# Substitutions in a minibinder against phosphoribosyl-ATP pyrophosphatase

Target, a PVC group phosphoribosyl-ATP pyrophosphatase (possibly one domain): MPESLLPLDRLMTTLRTRAAERPEGSYTTKLMNGGAEAIGRKIREEAEELIEAADEPDEAGRQHAIYEAGDLIYHAMVLMAWRGIELDEVAAELARREGTSGLVEKASRPAKKDSGTADS

Starting binder, 72 residues: SEREERRRERQEREDAEFEEFLKNAKAALEKHGKSEEEIEEALEIFREAYKNFPFSAAMELNDRLLDELLKQ

Structure prediction before any mutation:
Amino acid sequence: MPESLLPLDRLMTTLRTRAAERPEGSYTTKLMNGGAEAIGRKIREEAEELIEAADEPDEAGRQHAIYEAGDLIYHAMVLMAWRGIELDEVAAELARREGTSGLVEKASRPAKKDSGTADS
Amino acid sequence: SEREERRRERQEREDAEFEEFLKNAKAALEKHGKSEEEIEEALEIFREAYKNFPFSAAMELNDRLLDELLKQ
């Protein structure tokens, strides 16, 4: 995983733990106990904020949009954790859509890699 | 304006959510056997994070601190 994406992986791990343990007093526990409706309300709010921020001019607007994108991603990951979805599952779906990366990797593999895929 | 009204309503909701977090975190720390001094110190840190960071960032930082305190 690229180092620039490690914060997302660490956050996802933390959120999965909170979904399983539901620690008393935690803000994310409260969100998760409210389910898709409570978490979805936050997602919709952050999406609206991101859209508005993206339309703001200048570097200040760009920085605001970066922040709101982070908030949107954060709450989407809270919903994923609540539903039992792992970040790697979403990444695999996006990779499947790319097609080209998977096809290029398979086309460049010798025959032993096909046998290694079966071992995995 | 409608934008200003939405911002005011959002701030009011966030303030209420933060106050509820403080109440719930305090109760959890008390149940976990933390001293009054430890609890007051934690609550002050939670308030400082809320004051100095946007809502979601403050709440994530505060959840991480609470997680650590409850592991003691």
């Amino acid at each position: 995983m690229p180092e620039s994406l490690l914060p997302l992986d660490r956050l996802m791990t933390t959120l999965r733990t909170r979904a399983a343990e539901r620690p008393e007093g935690s803000y994310t526990t409260k969100l998760m106990n409210g389910g898709a409706e409570a978490i979805g309300r936050k997602i919709r709010e952050e999406a609206e904020e991101l859209i508005e921020a993206a339309d703001e001019p200048d570097e200040a607007g760009r920085q605001h949009a970066i922040y709101e994108a982070g908030d949107l991603i954060y709450h989407a990951m809270v919903l994923m954790a609540w539903r039992g979805i792992e970040l790697d599952e979403v990444a695999a779906e996006l990779a499947r859509r790319e097609g080209t990366s998977g096809l290029v990797e398979k086309a460049s593999r010798p025959a032993k890699k096909d046998s290694g895929t079966a071992d995995s | 304006s409608e934008r200003e009204e939405r911002r005011r309503e959002r701030q009011e909701r966030e303030d209420a959510e933060f106050e509820e977090f403080l109440k719930n975190a305090k109760a959890a720390l008390e149940k976990h056997g933390k001293s009054e001094e430890e609890i007051e110190e934690a609550l002050e840190i939670f308030r400082e994070a809320y004051k100095n960071f946007p809502f979601s960032a403050a709440m994530e930082l505060n959840d991480r601190l609470l997680d650590e305190l409850l592991k003691q």

The site comprised a target loop at Pro23 to Ser26, the adjoining Tyr27, Thr28 and Lys30, and helical surfaces bearing Arg18, a mostly acidic stretch from Lys42 to Glu52, and Tyr67, Asp71 and Tyr74. The binder faced it mainly with helices 1 and 3. All structures and outcomes described here were predicted by computation, and none was measured in an experiment. Each mutant was built on and compared with the template, meaning the best design at that point, and every substitution was in the binder.

1. p.Ser56Tyr/p.Met59Val was expected to hurt. In helix 3, binder Ser56 had hydrogen-bonded to target Asp71, whereas the tyrosine lay against target Gly70, Asp71 and Tyr74. The valine kept methionine's contact with target Tyr27, but binder Phe21 lost that ring and binder Glu60 lost target Tyr74. The bulky tyrosine may have crowded Glu60, although the two substitutions' effects were not separated here.

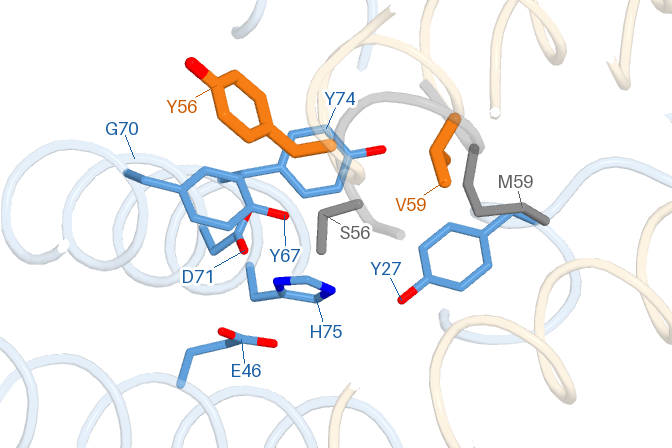
p.Ser56Tyr/p.Met59Val near target Tyr27, Asp71 and Tyr74, with old side chains in gray, new ones in orange and target residues in blue. Dashes in these pictures mark polar contacts in a single prediction; some don't hold up in repeat predictions, and the text doesn't count them.

2. For p.Ala28Asn/p.Lys31Tyr/p.Asp63Tyr, the predicted effect was strongly negative. The binder could no longer be placed reliably. In the template, binder Ala28 and Lys31 met target Glu24, while binder Asp63 paired with target Arg18 and hydrogen-bonded to target Ser26, Thr28 and the Tyr27 and Thr28 backbone. A large neutral ring probably could not replace that compact carboxylate, though all three substitutions may have contributed.

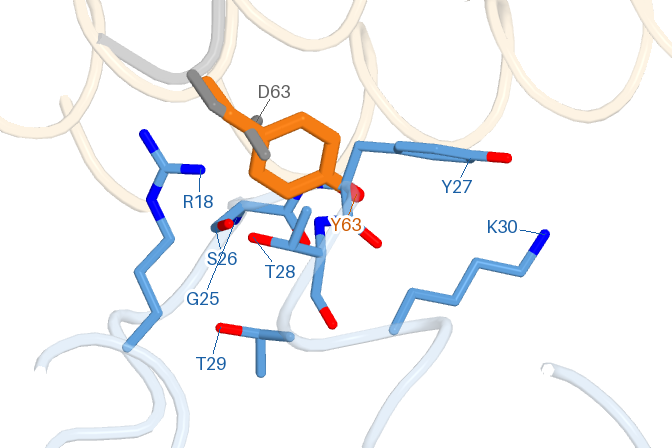
p.Asp63Tyr laid onto the template's pose, near target Arg18, Ser26, Tyr27 and Thr28.

3. p.Phe21Arg had a negative predicted effect. Like the phenylalanine in helix 1, the arginine touched target Tyr27, and it added a hydrogen bond to the backbone of target Gly25. However, it brought a positive charge beside target Lys30, and neighbouring helix 1 contacts rearranged. Repulsion and the loss of aromatic packing plausibly outweighed the new bond.

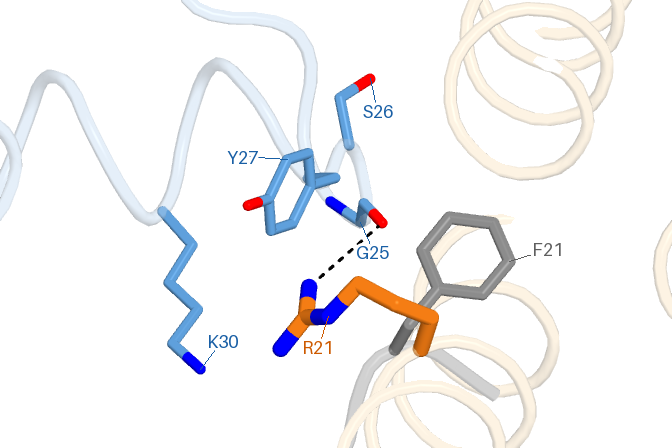
p.Phe21Arg with target Gly25, Tyr27 and Lys30.

4. p.Met59Trp was expected to hurt. Both side chains rested against target Tyr27, but in the mutant binder Asn24 left target Gly25 and binder Glu60 lost its hydrogen bond to target Tyr74. The rigid indole may have needed more room than the flexible methionine.

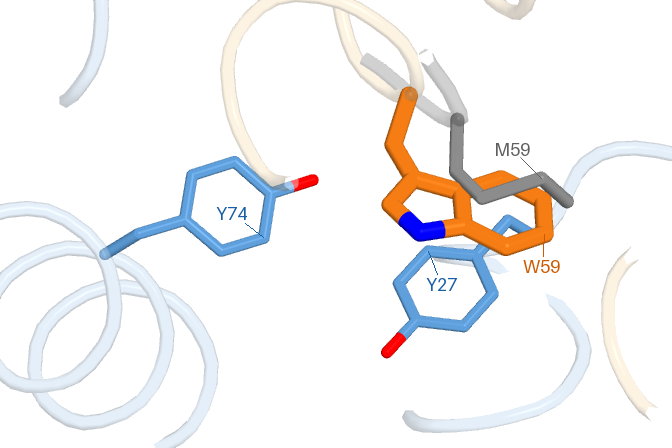
p.Met59Trp beside target Tyr27 and Tyr74.

5. The predicted effect of p.Met59Ile/p.Asp63Tyr was strongly negative. No trustworthy arrangement of the complex emerged, leaving the new contacts unknown. As in mutant 2, tyrosine replaced the aspartate that had bonded to target Ser26 through Thr28. That shared loss was a likely cause, but the branched isoleucine could also have disturbed packing against target Tyr27.

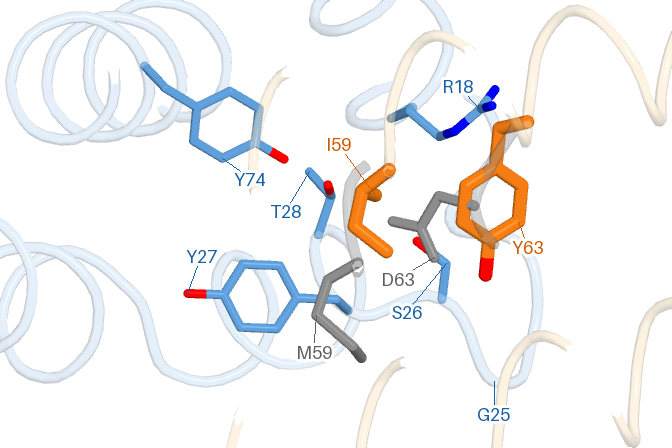
p.Met59Ile/p.Asp63Tyr with target Arg18, Tyr27, Thr28 and Tyr74.

6. p.Phe21Trp was expected to hurt badly. Binder Phe21 had leaned on target Tyr27, and enlarging this one ring left the binder's position uncertain. Aromatic character alone was evidently insufficient, and together with the arginine result this suggested a space suited to phenylalanine's size and shape.

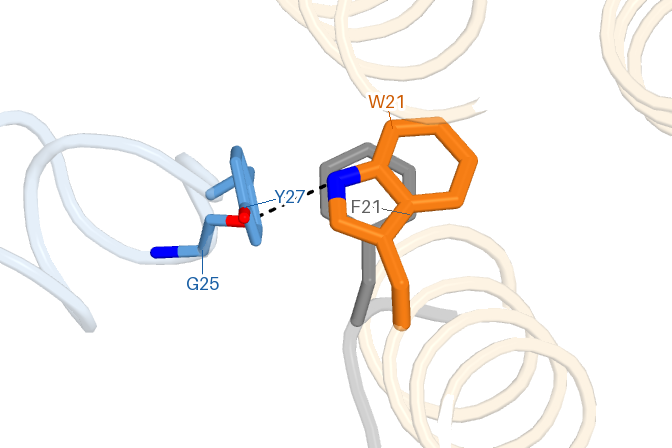
p.Phe21Trp near target Gly25 and Tyr27.

7. p.Arg6Lys/p.Glu20Asp/p.Asp63Gln had a large negative predicted effect. The modelled complex was too uncertain to read. The first two substitutions preserved the charges that had paired with target Glu52 and Lys30, respectively, while glutamine lengthened binder position 63 and removed its charge. That change was the likeliest cause, although it was not tested alone.

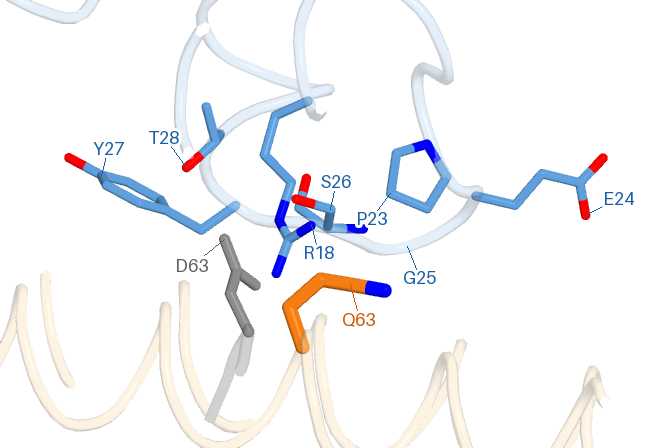
p.Asp63Gln with target Arg18 and Pro23 through Thr28.

8. p.Arg13Asn/p.Ser56Lys was expected to hurt. Asparagine lacked the charge with which binder Arg13 had engaged target Glu45, and a long lysine replaced the small serine facing target Asp71. Lysine might seem a natural partner for that aspartate, but the prediction gave no dependable placement in which to check the pairing or assign the cost.

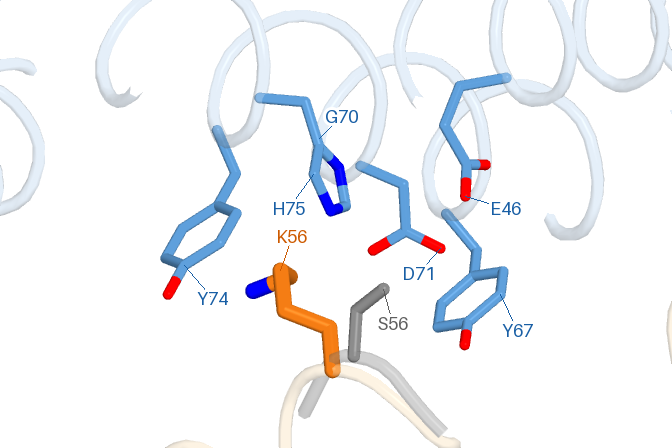
p.Ser56Lys near target Tyr67, Asp71, Tyr74 and His75.

9. p.Ser56Thr was expected to help. Threonine kept serine's hydrogen bond to target Asp71 and added packing against target Asp71 and Tyr74. Its extra methyl group probably filled a small space without displacing neighbouring contacts. This mutant became the template.

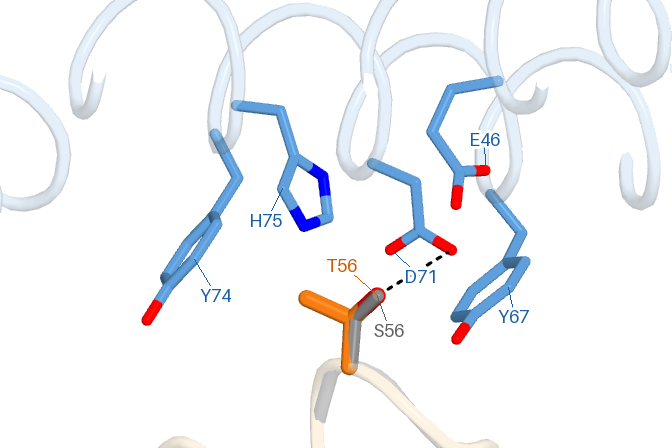
p.Ser56Thr near target Asp71, Tyr74 and His75.

10. With p.Arg6Tyr/p.Arg13Trp/p.Ala57Phe, the predicted effect was negative. Binder position 6 traded a salt bridge to target Glu52 for a hydrogen bond to target Glu49. The tryptophan settled against target Lys42, which lost its pairing with binder Glu17, and the phenylalanine only grazed target Tyr67. Aromatic bulk seemed a poor exchange for charge pairing on this polar surface.

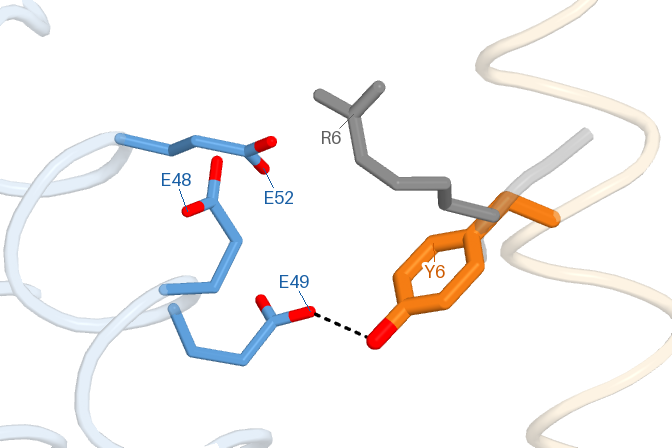
p.Arg6Tyr with target Glu48, Glu49 and Glu52.

11. p.Glu14Trp/p.Arg64Tyr was expected to hurt. Binder Glu14 had made no lasting contact, and tryptophan merely brushed target Lys42 and nearby glutamates. The tyrosine, like the arginine before it, scarcely reached target Arg18. Meanwhile binder Glu60 lost its bonds to target Arg18 and Tyr74, so the rings apparently disturbed more than they added.

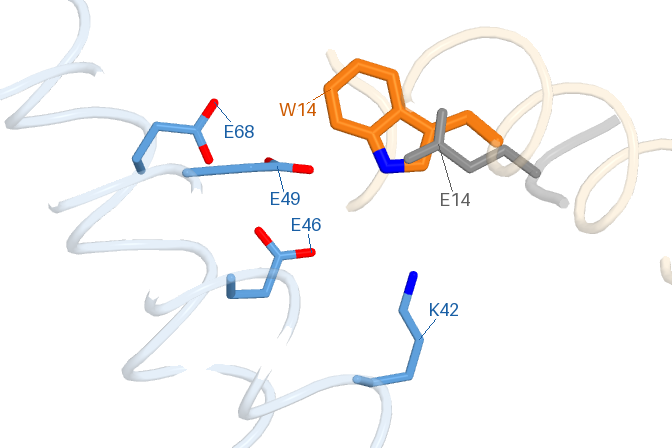
p.Glu14Trp with target Lys42, Glu46, Glu49 and Glu68.

12. The predicted effect of p.Asn24Asp was roughly neutral. The aspartate in helix 1 stayed against target Gly25 and gained a salt bridge to target Lys30, while binder Glu20 stopped packing against that lysine. Gain and loss may have cancelled, and the template kept its asparagine.

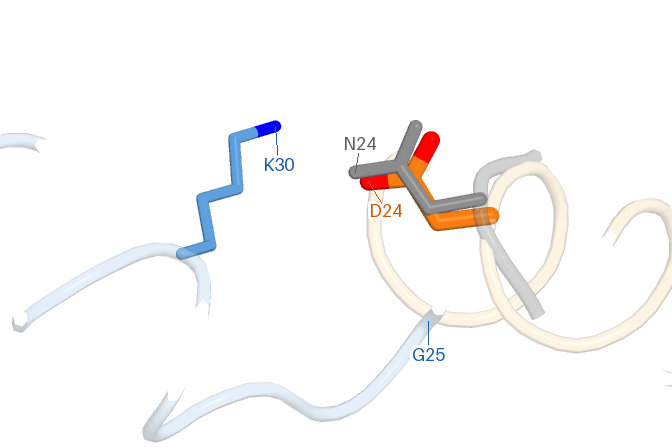
p.Asn24Asp beside target Gly25 and Lys30.

13. p.Met59Val, now made alone, was expected to hurt severely. Valine still touched target Tyr27, so the contacts did not explain the result. Since tryptophan had also fared poorly, this binder position may have needed methionine's long, slender, flexible chain.

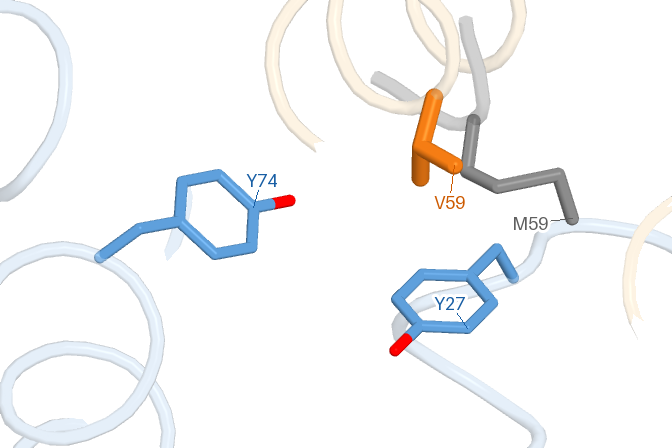
p.Met59Val beside target Tyr27 and Tyr74.

14. p.Arg6Asn/p.Thr56Val/p.Glu60Phe had a negative predicted effect. Asparagine reduced the salt bridge with target Glu52 to a hydrogen bond. Valine packed much as threonine had, but offered target Asp71 no hydroxyl. Phenylalanine kept glutamate's contacts with target Leu11 and Tyr74 while giving up the bonds to target Arg18 and Tyr74. Each substitution thus sacrificed a polar interaction, and their shares could not be distinguished.

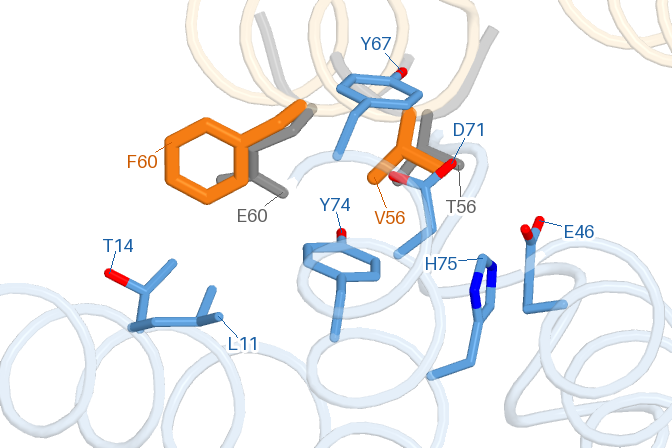
p.Thr56Val/p.Glu60Phe with target Leu11, Asp71 and Tyr74.

15. For p.Pro54Gly/p.Ala57Glu/p.Arg64Glu, the predicted effect was positive. In the binder loop before helix 3, glycine replaced proline's packing against target Tyr67 with a backbone hydrogen bond. Binder Glu57 both touched and hydrogen-bonded to that tyrosine, where alanine had made no stable contact, and binder Glu64 remained at the fringe of target Arg18. The new bonds plausibly outweighed the loss of the one between binder Thr56 and target Asp71, though no substitution was isolated. All three were carried forward.

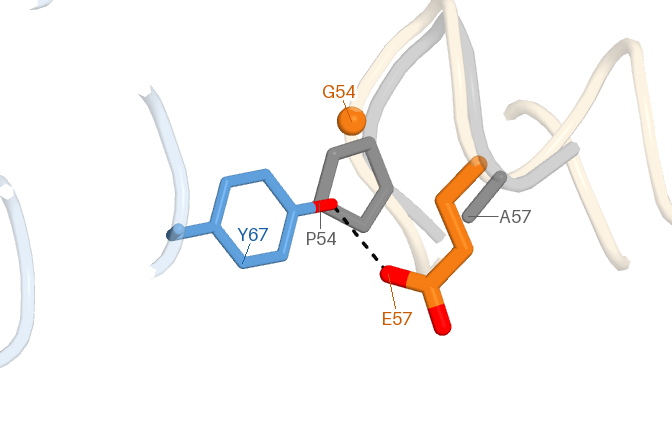
p.Pro54Gly/p.Ala57Glu beside target Tyr67.

16. p.Arg7Glu/p.Glu57Asp was expected to hurt. Binder position 7 lost only a glancing contact with target Glu56. The shorter aspartate no longer engaged target Tyr67 and sat near the like charge of target Asp71, a plausible source of the penalty. Binder Thr56 recovered its hydrogen bond, but binder Asp67 lost its salt bridge to target Arg18.

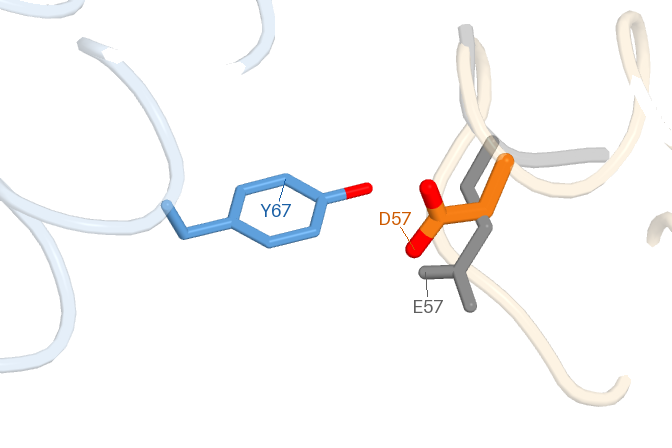
p.Glu57Asp beside target Tyr67.

17. p.Asp63Glu had a strongly negative predicted effect. Glutamate retained the salt bridge to target Arg18 and the hydrogen bonds to target Tyr27 and Thr28, but lost contact with target Ser26. Binder Glu60 also lost its bonds to target Arg18 and Tyr74. With charge unchanged, the result suggested that a single extra methylene was enough to strain this network.

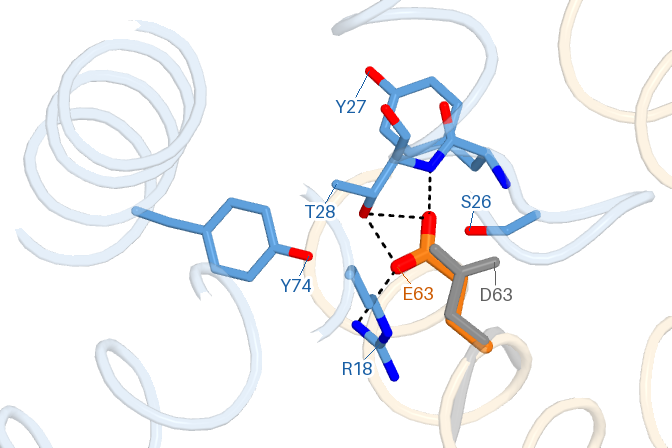
p.Asp63Glu with target Arg18, Ser26, Tyr27, Thr28 and Tyr74.

18. p.Asn24Asp/p.Asp67Glu was expected to help. Binder Asp24 again paired with target Lys30. Near the end of helix 3, binder Glu67 kept the salt bridge to target Arg18 and added packing against target Arg18 and Pro23, while binder Glu57 retained only its hydrogen bond to target Tyr67. Because p.Asn24Asp had been neutral on an earlier template, the glutamate's longer reach was the likelier source of the gain. Both substitutions were kept.

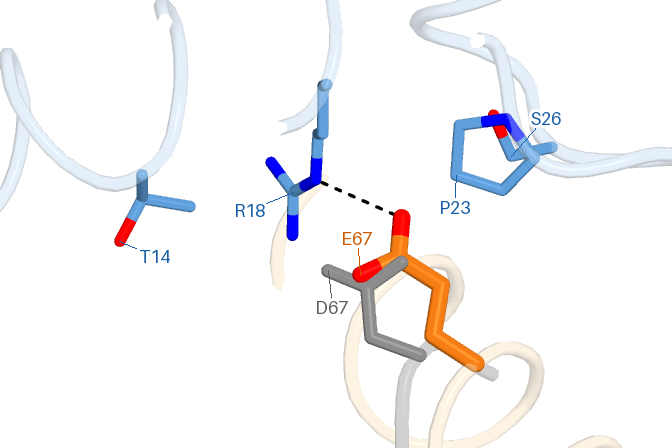
p.Asp67Glu with target Thr14, Arg18, Pro23 and Ser26.

Mutant 18 was the best design overall, with a large positive predicted effect relative to the start. It carried p.Asn24Asp/p.Pro54Gly/p.Ser56Thr/p.Ala57Glu/p.Arg64Glu/p.Asp67Glu, and its interface was modelled with confidence.

Final binder: SEREERRRERQEREDAEFEEFLKDAKAALEKHGKSEEEIEEALEIFREAYKNFGFTEAMELNDELLEELLKQ

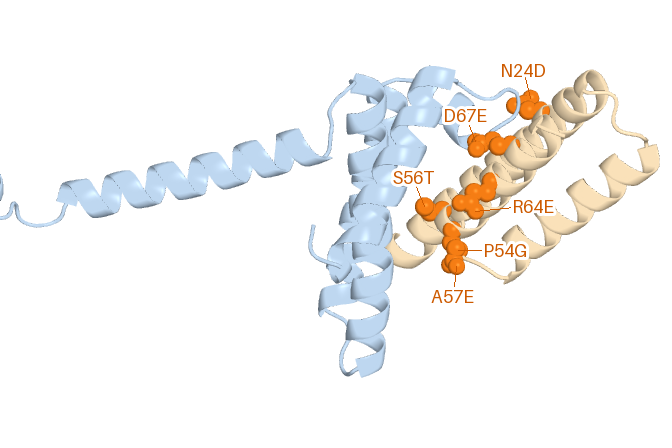
The whole final complex, with the target pale blue, the binder pale orange and side chains that differ from the start as orange spheres.

The predictions favored a close fit around target Ser26, Tyr27 and Thr28. Binder position 63 called for aspartate, which in the final complex hydrogen-bonded to the target backbone there and to the threonine side chain. Every mutant that replaced it was expected to hurt greatly, even with glutamate. Against target Tyr27, the preferred binder residues were Phe21 and Met59. Tryptophan was disfavored at both positions, as were arginine at 21 and valine at 59.

Elsewhere, the predictions favored modest side chains with the reach to meet their partners. At binder position 56, threonine suited target Asp71 and Tyr74, whereas mutants containing tyrosine, lysine or valine fell behind, each with other substitutions present. Binder Gly54 and Glu57, introduced together with Glu64, supplied hydrogen bonds to target Tyr67. Glutamates at binder positions 60 and 67 paired with target Arg18, and every mutant seen to lose the bond from binder Glu60 to target Tyr74 had a negative predicted effect.

Along helix 1, the favored design kept complementary charges: binder Arg6, Arg7, Arg10 and Arg13 faced target glutamates, binder Glu17, Glu20 and Asp24 faced target lysines, and binder Lys31 met target Glu24. The changes to avoid, by these predictions, were swapping charge pairs for aromatic bulk, placing like charges beside target Lys30 or Asp71, and resizing the side chains at binder positions 21, 59 and 63.